# Mutating an antibody Fv against a bacterial peroxiredoxin

The target, a bacterial peroxiredoxin: MKLAILVHKGPDEAVVSSVIGVAKTARAKGHDVNIFAMAPGVMNLARDDFTSLIDDGVNITVCEHNRSQYMAPGNVEGVKYGSQYDLAIYAHDCDRFISFT

The starting Fv, with heavy (HC) and light (LC) chains each numbered sequentially: VH: QVQLQQSGPRLVRPSQTLSLTCAISGDSINVYGSQWSWIRQSPSRGLEWLGRTSYLGKWFNDYAVSVKSRITVNPDTSRNQFTLQLNSVTPEDTALYYCARHRNIRTDDGEYKDHYWGQGTLVTVSS VL: QSALTQPASVSGSPGQSITISCTGTSSDGREYGNWNWYQQHPDKAPKVLLYEDSKRPSGVSSRFSGSKSGNTASLTISGLQAEDQADYHCSSDVDGGLVVFGGGTKLTVL

This is the structural model for those sequences.
């Protein structure tokens, strides 16, 4: 199964722990997980528990325009710095789409 | 008012390490969301961003590809300053060096941004 | 070679509007982030005029405005004044947070 997750919420929101939990569980069940972070959600790159999802095999893409606006971490290993075109691709190709906006 | 005061040598010999310091007054260097950068300027290359250190609960570093193998930017919270180290310099590293602070904070009540630059330090690399 | 292309010089008369462009290339596959603009008078440090494409810091005149379209940012100065004579630089983020500058534009007020 291909799961796409849109994260608009920043690191201070309690819902981010739910995003991490869903992503970890889906990976443990062998599902492909793509996270796209945008707007304040790009700041989750400063959370170690969020970025550690890469080690679990989760694909993390962030909006580079928003990364720059929010001064979020650049050059985090394993993160793709992309655009809303990447989000459109994930939304088109996924079996399930979950938005945390 | 935040102020950035630069210090360091004006003459460095080829192959040595260029070391510059930027001392901060009016705020702490480890304020959440602050970015601390080094930028240099020369007639032949204009403005060139070299790198930064950023505080977001821990320190993150980013370096320009052109100098990545030779550069280190270090925060020093105990002295409220940050430094540039540029190894193995050549005459091509002769430039006016600036330190700068950027801060962009987005909160529930709004956002604001501040920008401060140091006075500049002209560094000559020659024998 | 600068990663961002600016005109080397522009000129205008007092009271006119002028526009300075800053263009990155889409052919190299880069993602450009925020666009920033800086004013630099002789023997002075650069001063931020615009950040996040079009936002003005406190103390910057509303005569300075910015826009972007694709990989091109534009700085417009309306009501040109003698003190606007300076060098103007743009910057943008690339490749996950690296910063590049344009080559600079010398504005002459006639």
């Amino acid at each position: 199964m291909k799961l796409a997750i849109l994260v608009h919420k920043g690191p201070d929101e309690a819902v981010v722990s739910s995003v991490i939990g869903v992503a970890k569980t889906a990976r443990a069940k062998g599902h492909d997980v793509n996270i796209f972070a945008m707007a304040p959600g790009v700041m989750n790159l400063a959370r170690d528990d969020f970025t550690s999802l890469i080690d679990d095999g989760v694909n993390i893409t962030v909006c580079e325009h928003n990364r720059s606006q929010y001064m979020a971490p650049g050059n985090v290993e394993g993160v793709k710095y992309g655009s809303q075109y990447d989000l459109a691709i994930y939304a088109h190709d996924c079996d399930r789409f979950i938005s945390f906006t | 008012q935040v102020q950035l005061q630069q210090s360091g040598p004006r003459l460095v010999r080829p192959s040595q390490t260029l070391s510059l310091t930027c001392a901060i007054s009016g705020d702490s260097i480890n304020v959440y969301g602050s970015q601390w950068s080094w930028i240099r300027q020369s007639p032949s290359r204009g403005l060139e961003w070299l790198g930064r250190t950023s505080y977001l609960g821990k320190w993150f570093n980013d370096y320009a590809v052109s100098v990545k193998s030779r550069i280190t930017v270090n925060p020093d919270t105990s002295r409220n300053q940050f430094t540039l180290q540029l190894n193995s310099v050549t005459p091509e590293d002769t430039a006016l060096y600036y330190c700068a602070r950027h801060r962009n904070i987005r909160t529930d009540d709004g956002e604001y941004k501040d920008h401060y630059w140091g006075q500049g330090t002209l560094v000559t690399v020659s024998s | 070679q600068s990663a961002l292309t600016q005109p080397a010089s522009v000129s205008g008369s007092p009271g006119q509007s002028i526009t300075i462009s800053c263009t990155g290339t889409s052919s190299d596959g880069r993602e450009y982030g925020n666009w920033n603009w800086y004013q630099q008078h002789p023997d002075k440090a650069p001063k931020v005029l615009l950040y996040e494409d079009s936002k003005r810091p406190s103390g910057v005149s509303s005569r300075f405005s910015g826009s972007k379209s694709g990989n091109t940012a534009s700085l417009t100065i309306s009501g040109l004044q003698a003190e606007d004579q300076a060098d103007y630089h743009c910057s943008s983020d690339v490749d996950g947070g690296l910063v590049v500058f344009g080559g600079g534009t010398k504005l002459t007020v006639l």

All structures and outcomes here came from computational prediction, and none was measured in an assay.

## Mutant 1: LC D93N

LC D93N, in CDR-L3, was predicted to be an affinity-reducing change. The aspartate had formed a salt bridge with target R67 and hydrogen-bonded to target S68, despite lying near the like-charged target E64. The mutant could not be placed confidently on the target. Losing the attraction to R67 may have outweighed any relief from repulsion, and the starting Fv remained the current lead.

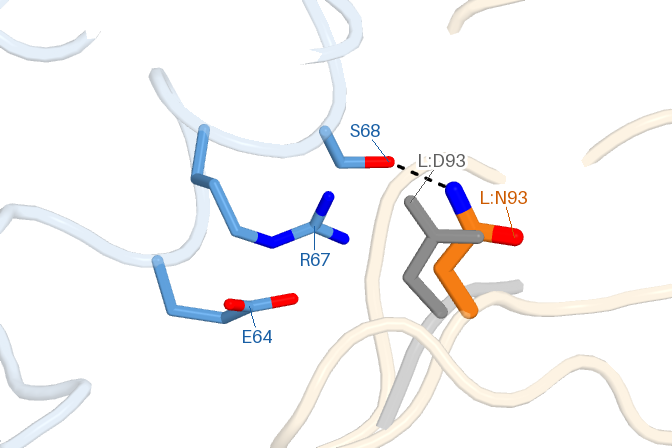
LC D93N, with the old side chain in gray, the new one in orange and target E64, R67 and S68 in blue. These views use one predicted model apiece and draw its polar contacts as dashes; the text follows the consensus of the predictions, so the two can differ.

## Mutant 2: HC K58N

The HC K58N mutant, altered in CDR-H2, probably bound about as strongly as the current lead, according to the prediction. The lysine's salt bridge with target D48 disappeared, and asparagine found no lasting contact. The bridge may have been dispensable, although the binding pose also changed, blurring the comparison. The lysine was kept.

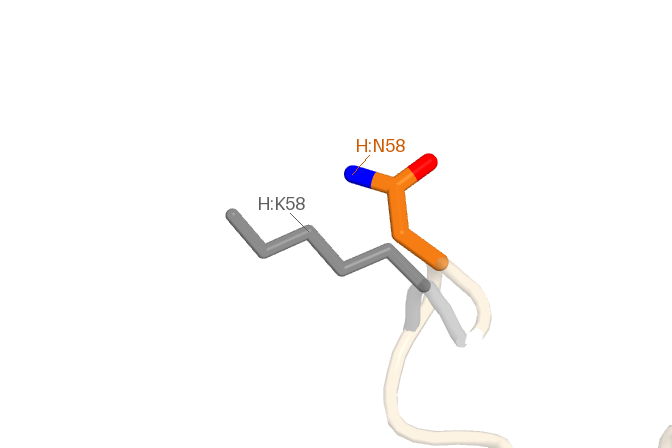
HC K58N, with the old binder laid onto the new pose and no target residue near enough to draw.

## Mutant 3: HC L56V

HC L56V, in CDR-H2, yielded a binder expected to grip the target less firmly than the current lead. Leucine had rested against a nonpolar patch formed by target M43, A46 and P73. Valine gave no reliable pose, perhaps because it was too short to reach across the patch, and was dropped.

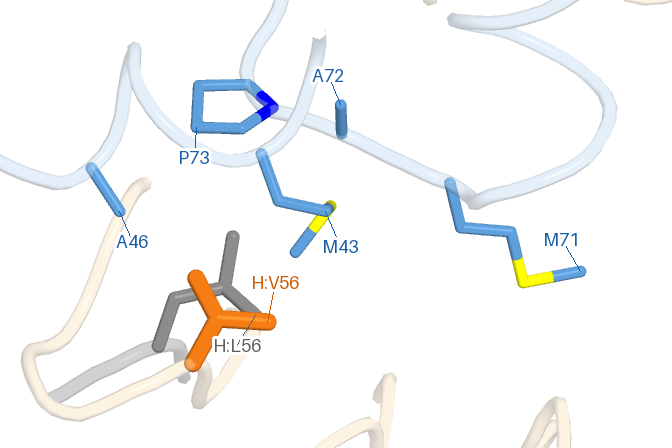
HC L56V beside target M43, A46, M71, A72 and P73.

## Mutant 4: LC N34D

LC N34D, in CDR-L1, was computed to reduce affinity. Asparagine had hydrogen-bonded to target S68 and lain against both S68 and Q69, whereas the mutant's placement was uncertain. Aspartate has a similar shape but replaces a hydrogen-bond donor with a negative charge, which may have suited this helix poorly. The mutation was set aside.

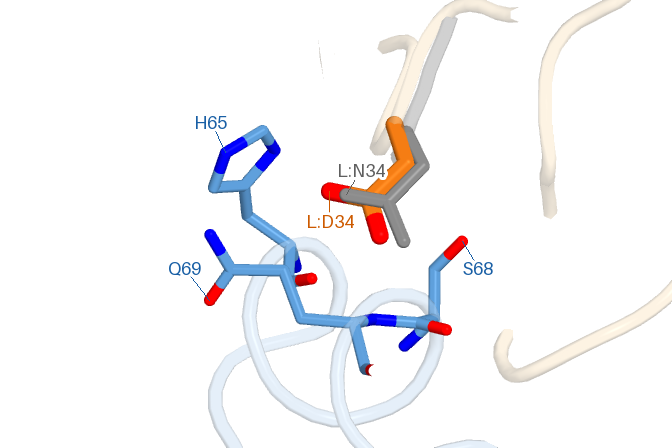
LC N34D laid onto the earlier design's pose, with target H65, S68 and Q69.

## Mutant 5: LC D93W

The LC D93W mutant was predicted to bind less strongly than the current lead. It gave up the aspartate that had engaged target R67 and S68, and no dependable pose emerged. Tryptophan's bulk may have contributed, but the similar outcome with asparagine suggested that the missing charge mattered. Aspartate stayed.

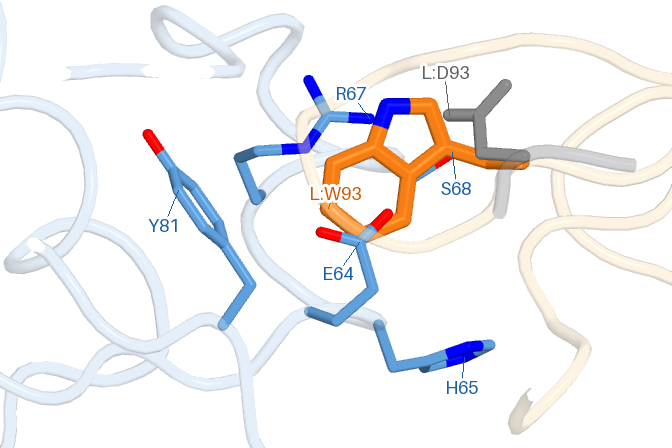
LC D93W laid onto the earlier design's pose, with target E64, H65, R67, S68 and Y81.

## Mutant 6: LC G33Y

LC G33Y, in CDR-L1, produced a binder modelled as gripping the target more firmly than the current lead. Glycine had only grazed target E64, H65 and S68, while tyrosine settled against E64 and H65. Adding a side chain plausibly filled unused space along this helix. The mutant became the current lead.

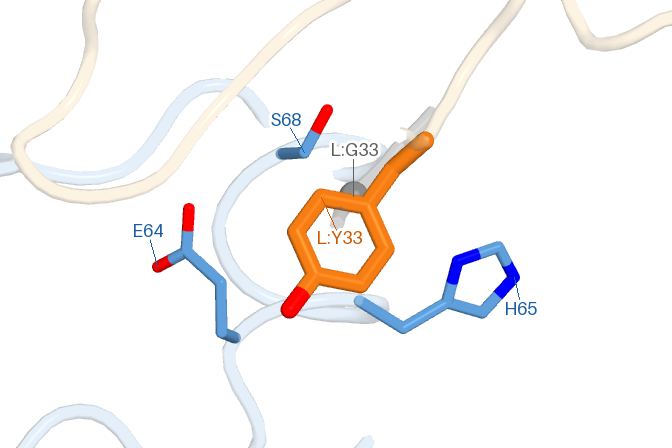
LC G33Y beside target E64, H65 and S68.

## Mutant 7: LC N34D

LC N34D, now made alongside LC Y33, was predicted to be a strongly affinity-reducing change. Asparagine had hydrogen-bonded to both the backbone and side chain of target S68, and the mutant again lacked a trustworthy pose. A backbone carbonyl needs a donor, which an amide can supply and a carboxylate cannot, so this may explain the loss in both backgrounds. Asparagine was retained.

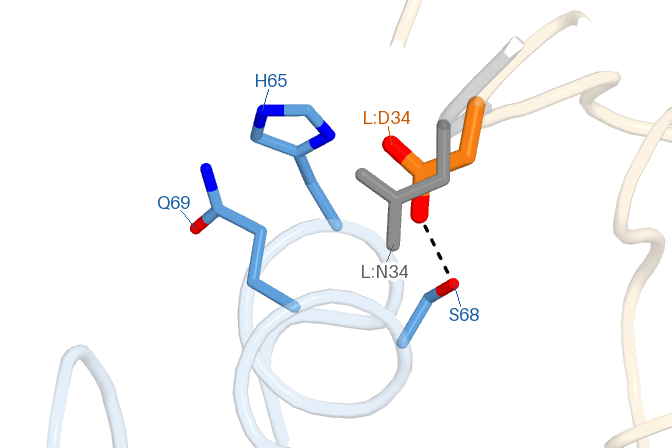
LC N34D beside target H65, S68 and Q69.

## Mutant 8: HC G33Q

The HC G33Q mutant, altered in CDR-H1, was expected to bind more strongly than the current lead. Glycine had made no consistent contact, whereas glutamine reached target M43.

Elsewhere, LC E31 and LC Y33 gained hydrogen bonds to target H65 and E64, respectively, and HC L56 shifted from target P73 to A72. Hydrogen bonds from HC D62 to target N75 and from HC N104 to the target Q69 backbone were lost. The benefit may therefore have combined new packing with a wider readjustment. This mutant became the current lead.

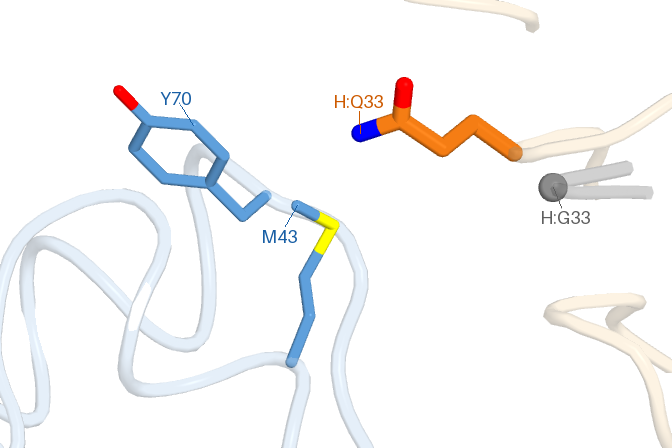
HC G33Q beside target M43 and Y70.

## Mutant 9: HC R52L

HC R52L, in CDR-H2, yielded a binder with a weaker predicted grip than the current lead. Arginine had sat near the like-charged target R67, and leucine removed that apparent repulsion without making a stable contact itself. HC Y32 gained contact with target M43, HC L56 with target P73 and HC D62 with target N75, while LC E31 lost its bond to target H65. These contacts did not readily explain the decline. Arginine stayed.

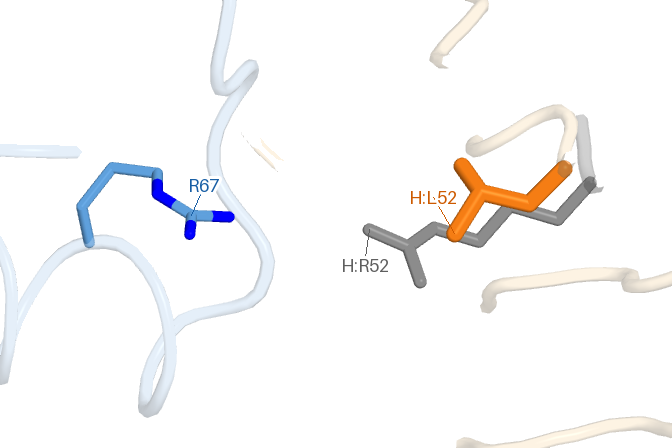
HC R52L beside target R67.

## Mutant 10: HC Q35I

HC Q35I, in CDR-H1, was computed to reduce affinity sharply. Both side chains lay against target M71, and HC L56 even regained target P73, so the contacts left the loss unexplained. A branched, nonpolar residue may have fitted the Fv's own structure less well. The mutation was discarded.

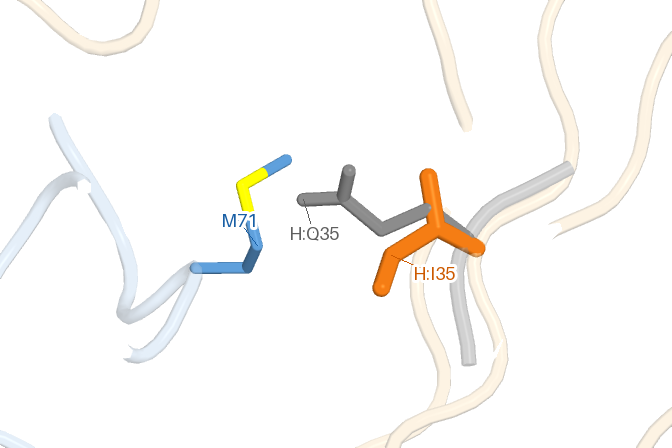
HC Q35I beside target M71.

## Mutant 11: HC L56T

The HC L56T mutant was predicted to bind far less strongly than the current lead. Leucine had covered target M43, A46 and A72, but threonine reached only M43. HC D62 regained its hydrogen bond to target N75, and LC E31 lost its bond to target H65. As with valine, a short, branched side chain seemed unable to span the patch, and the polar hydroxyl may have added to the cost. Leucine was kept.

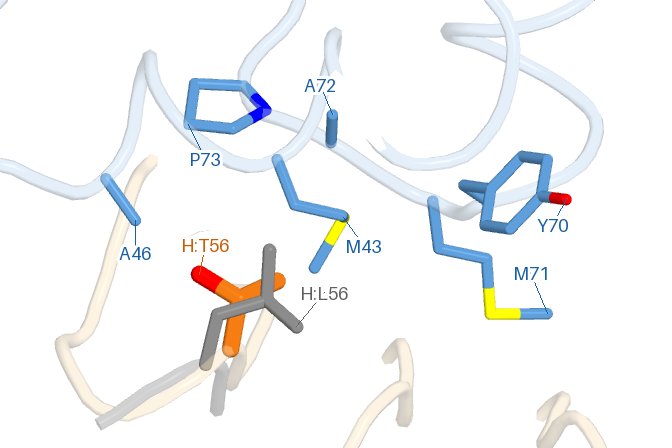
HC L56T beside target M43, A46 and Y70 through P73.

## Mutant 12: HC H102A

HC H102A, in CDR-H3, gave a binder expected to hold the target more firmly than the current lead. Histidine had pressed against target M71, which alanine only brushed, and LC E31 lost its hydrogen bond to target H65. Reduced contact did not itself explain a gain, though the smaller residue may have eased crowding around M71. The mutant became the current lead.

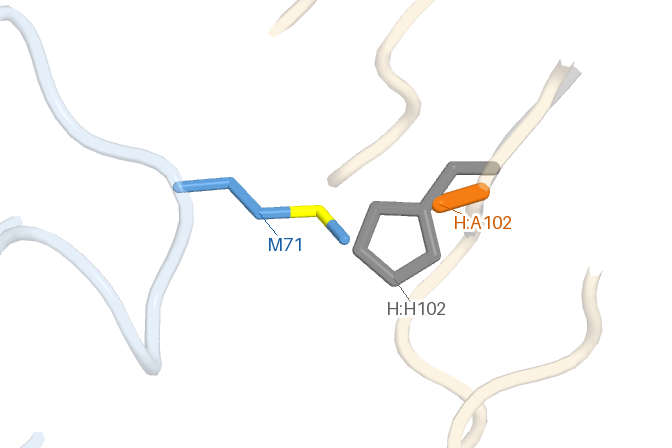
HC H102A beside target M71.

## Mutant 13: LC E52Y

LC E52Y, in CDR-L2, was predicted to be a roughly affinity-neutral change. Tyrosine leaned on target Q69, which glutamate had scarcely reached. HC N104 replaced HC K113 in bonding to the Q69 backbone, LC E31 engaged target H65, and LC D93 lost its packing against target S68. Gains and losses apparently cancelled, and the mutation was not carried forward.

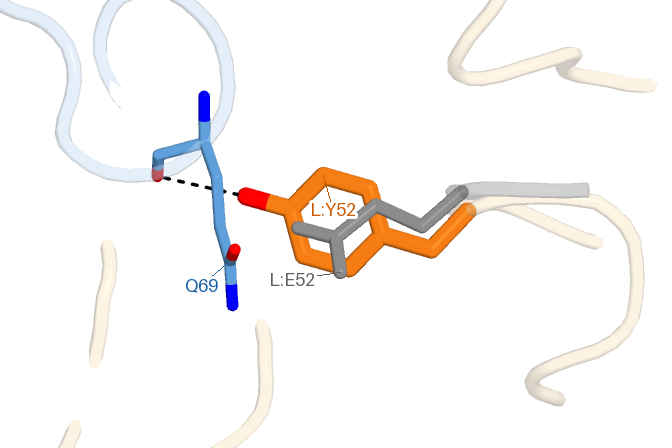
LC E52Y beside target Q69.

## Mutant 14: HC L56W

The HC L56W mutant, as modelled, probably bound less strongly than the current lead. Tryptophan kept leucine's contacts with target M43, A46 and A72, added M71 and P73, and hydrogen-bonded to the M71 backbone. However, HC Q33, K58 and F60 lost their packing against target M43, A46 and A72, respectively. The large ring seemed to gain contact at its neighbors' expense, and leucine stayed.

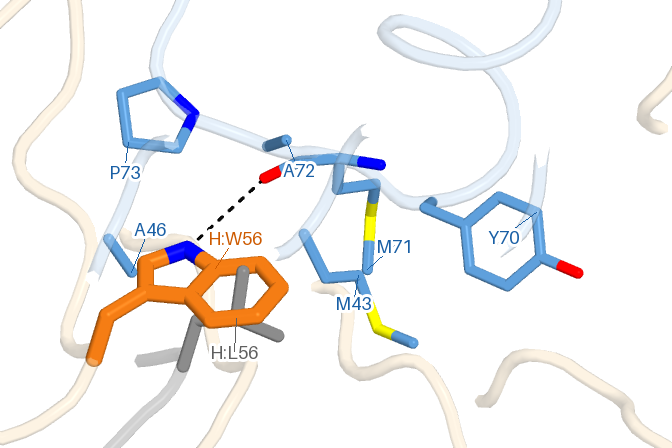
HC L56W beside target M43, A46 and Y70 through P73.

## Mutant 15: LC Y33V

LC Y33V yielded a binder predicted to grip about as firmly as the current lead. Valine still met target E64 and H65 but lacked tyrosine's hydrogen bond to E64 and contact with S68. Among other shifts, LC D93 regained its salt bridge with target R67, and HC N61 lost a backbone hydrogen bond to target N75. Covering the helix may have mattered more than having an aromatic ring. Tyrosine was retained.

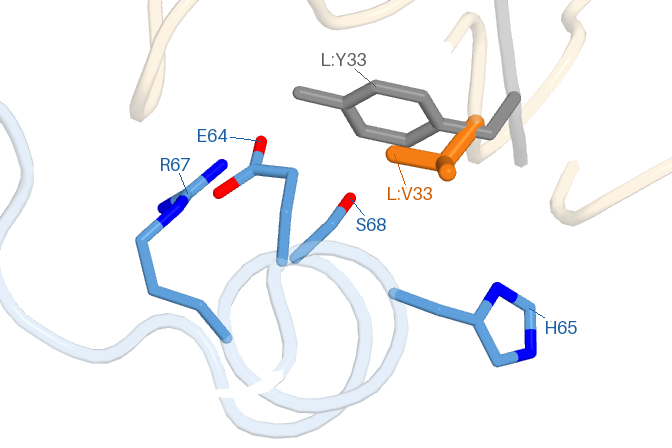
LC Y33V beside target E64, H65, R67 and S68.

## The resulting Fv

The best design overall was mutant 12, carrying LC G33Y, HC G33Q and HC H102A. It was predicted to bind far more strongly than the starting Fv, with a confidently modelled interface.

Its sequence: VH: QVQLQQSGPRLVRPSQTLSLTCAISGDSINVYQSQWSWIRQSPSRGLEWLGRTSYLGKWFNDYAVSVKSRITVNPDTSRNQFTLQLNSVTPEDTALYYCARARNIRTDDGEYKDHYWGQGTLVTVSS VL: QSALTQPASVSGSPGQSITISCTGTSSDGREYYNWNWYQQHPDKAPKVLLYEDSKRPSGVSSRFSGSKSGNTASLTISGLQAEDQADYHCSSDVDGGLVVFGGGTKLTVL

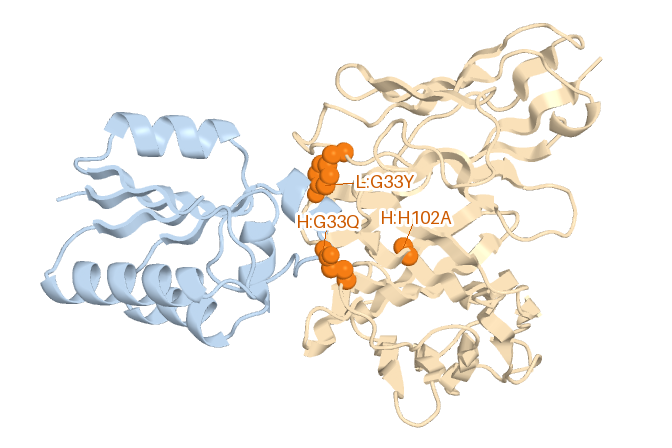
The final complex, with the target in pale blue, the binder in pale orange and side chains that differ from the start as orange spheres.

## What this target wants from a binder

Along the target helix from E64 to Q69, the predictions favored a side chain at LC 33 that covered E64 and H65, with tyrosine and valine serving similarly. They also favored the amide of LC N34 and the carboxylate of LC D93, both hydrogen-bonded to target S68. Aspartate at LC 34 and asparagine or tryptophan at LC 93 were choices to avoid.

At the nonpolar patch around target M43 and A46, the predictions preferred glutamine to glycine at HC 33, and leucine at HC 56 to shorter or bulkier residues. Near target M71, they favored a small alanine over histidine at HC 102 and glutamine over isoleucine at HC 35. They also favored keeping HC R52 over leucine, despite the nearby target R67. Neither adding contacts nor removing an apparent charge conflict was enough to ensure stronger predicted binding.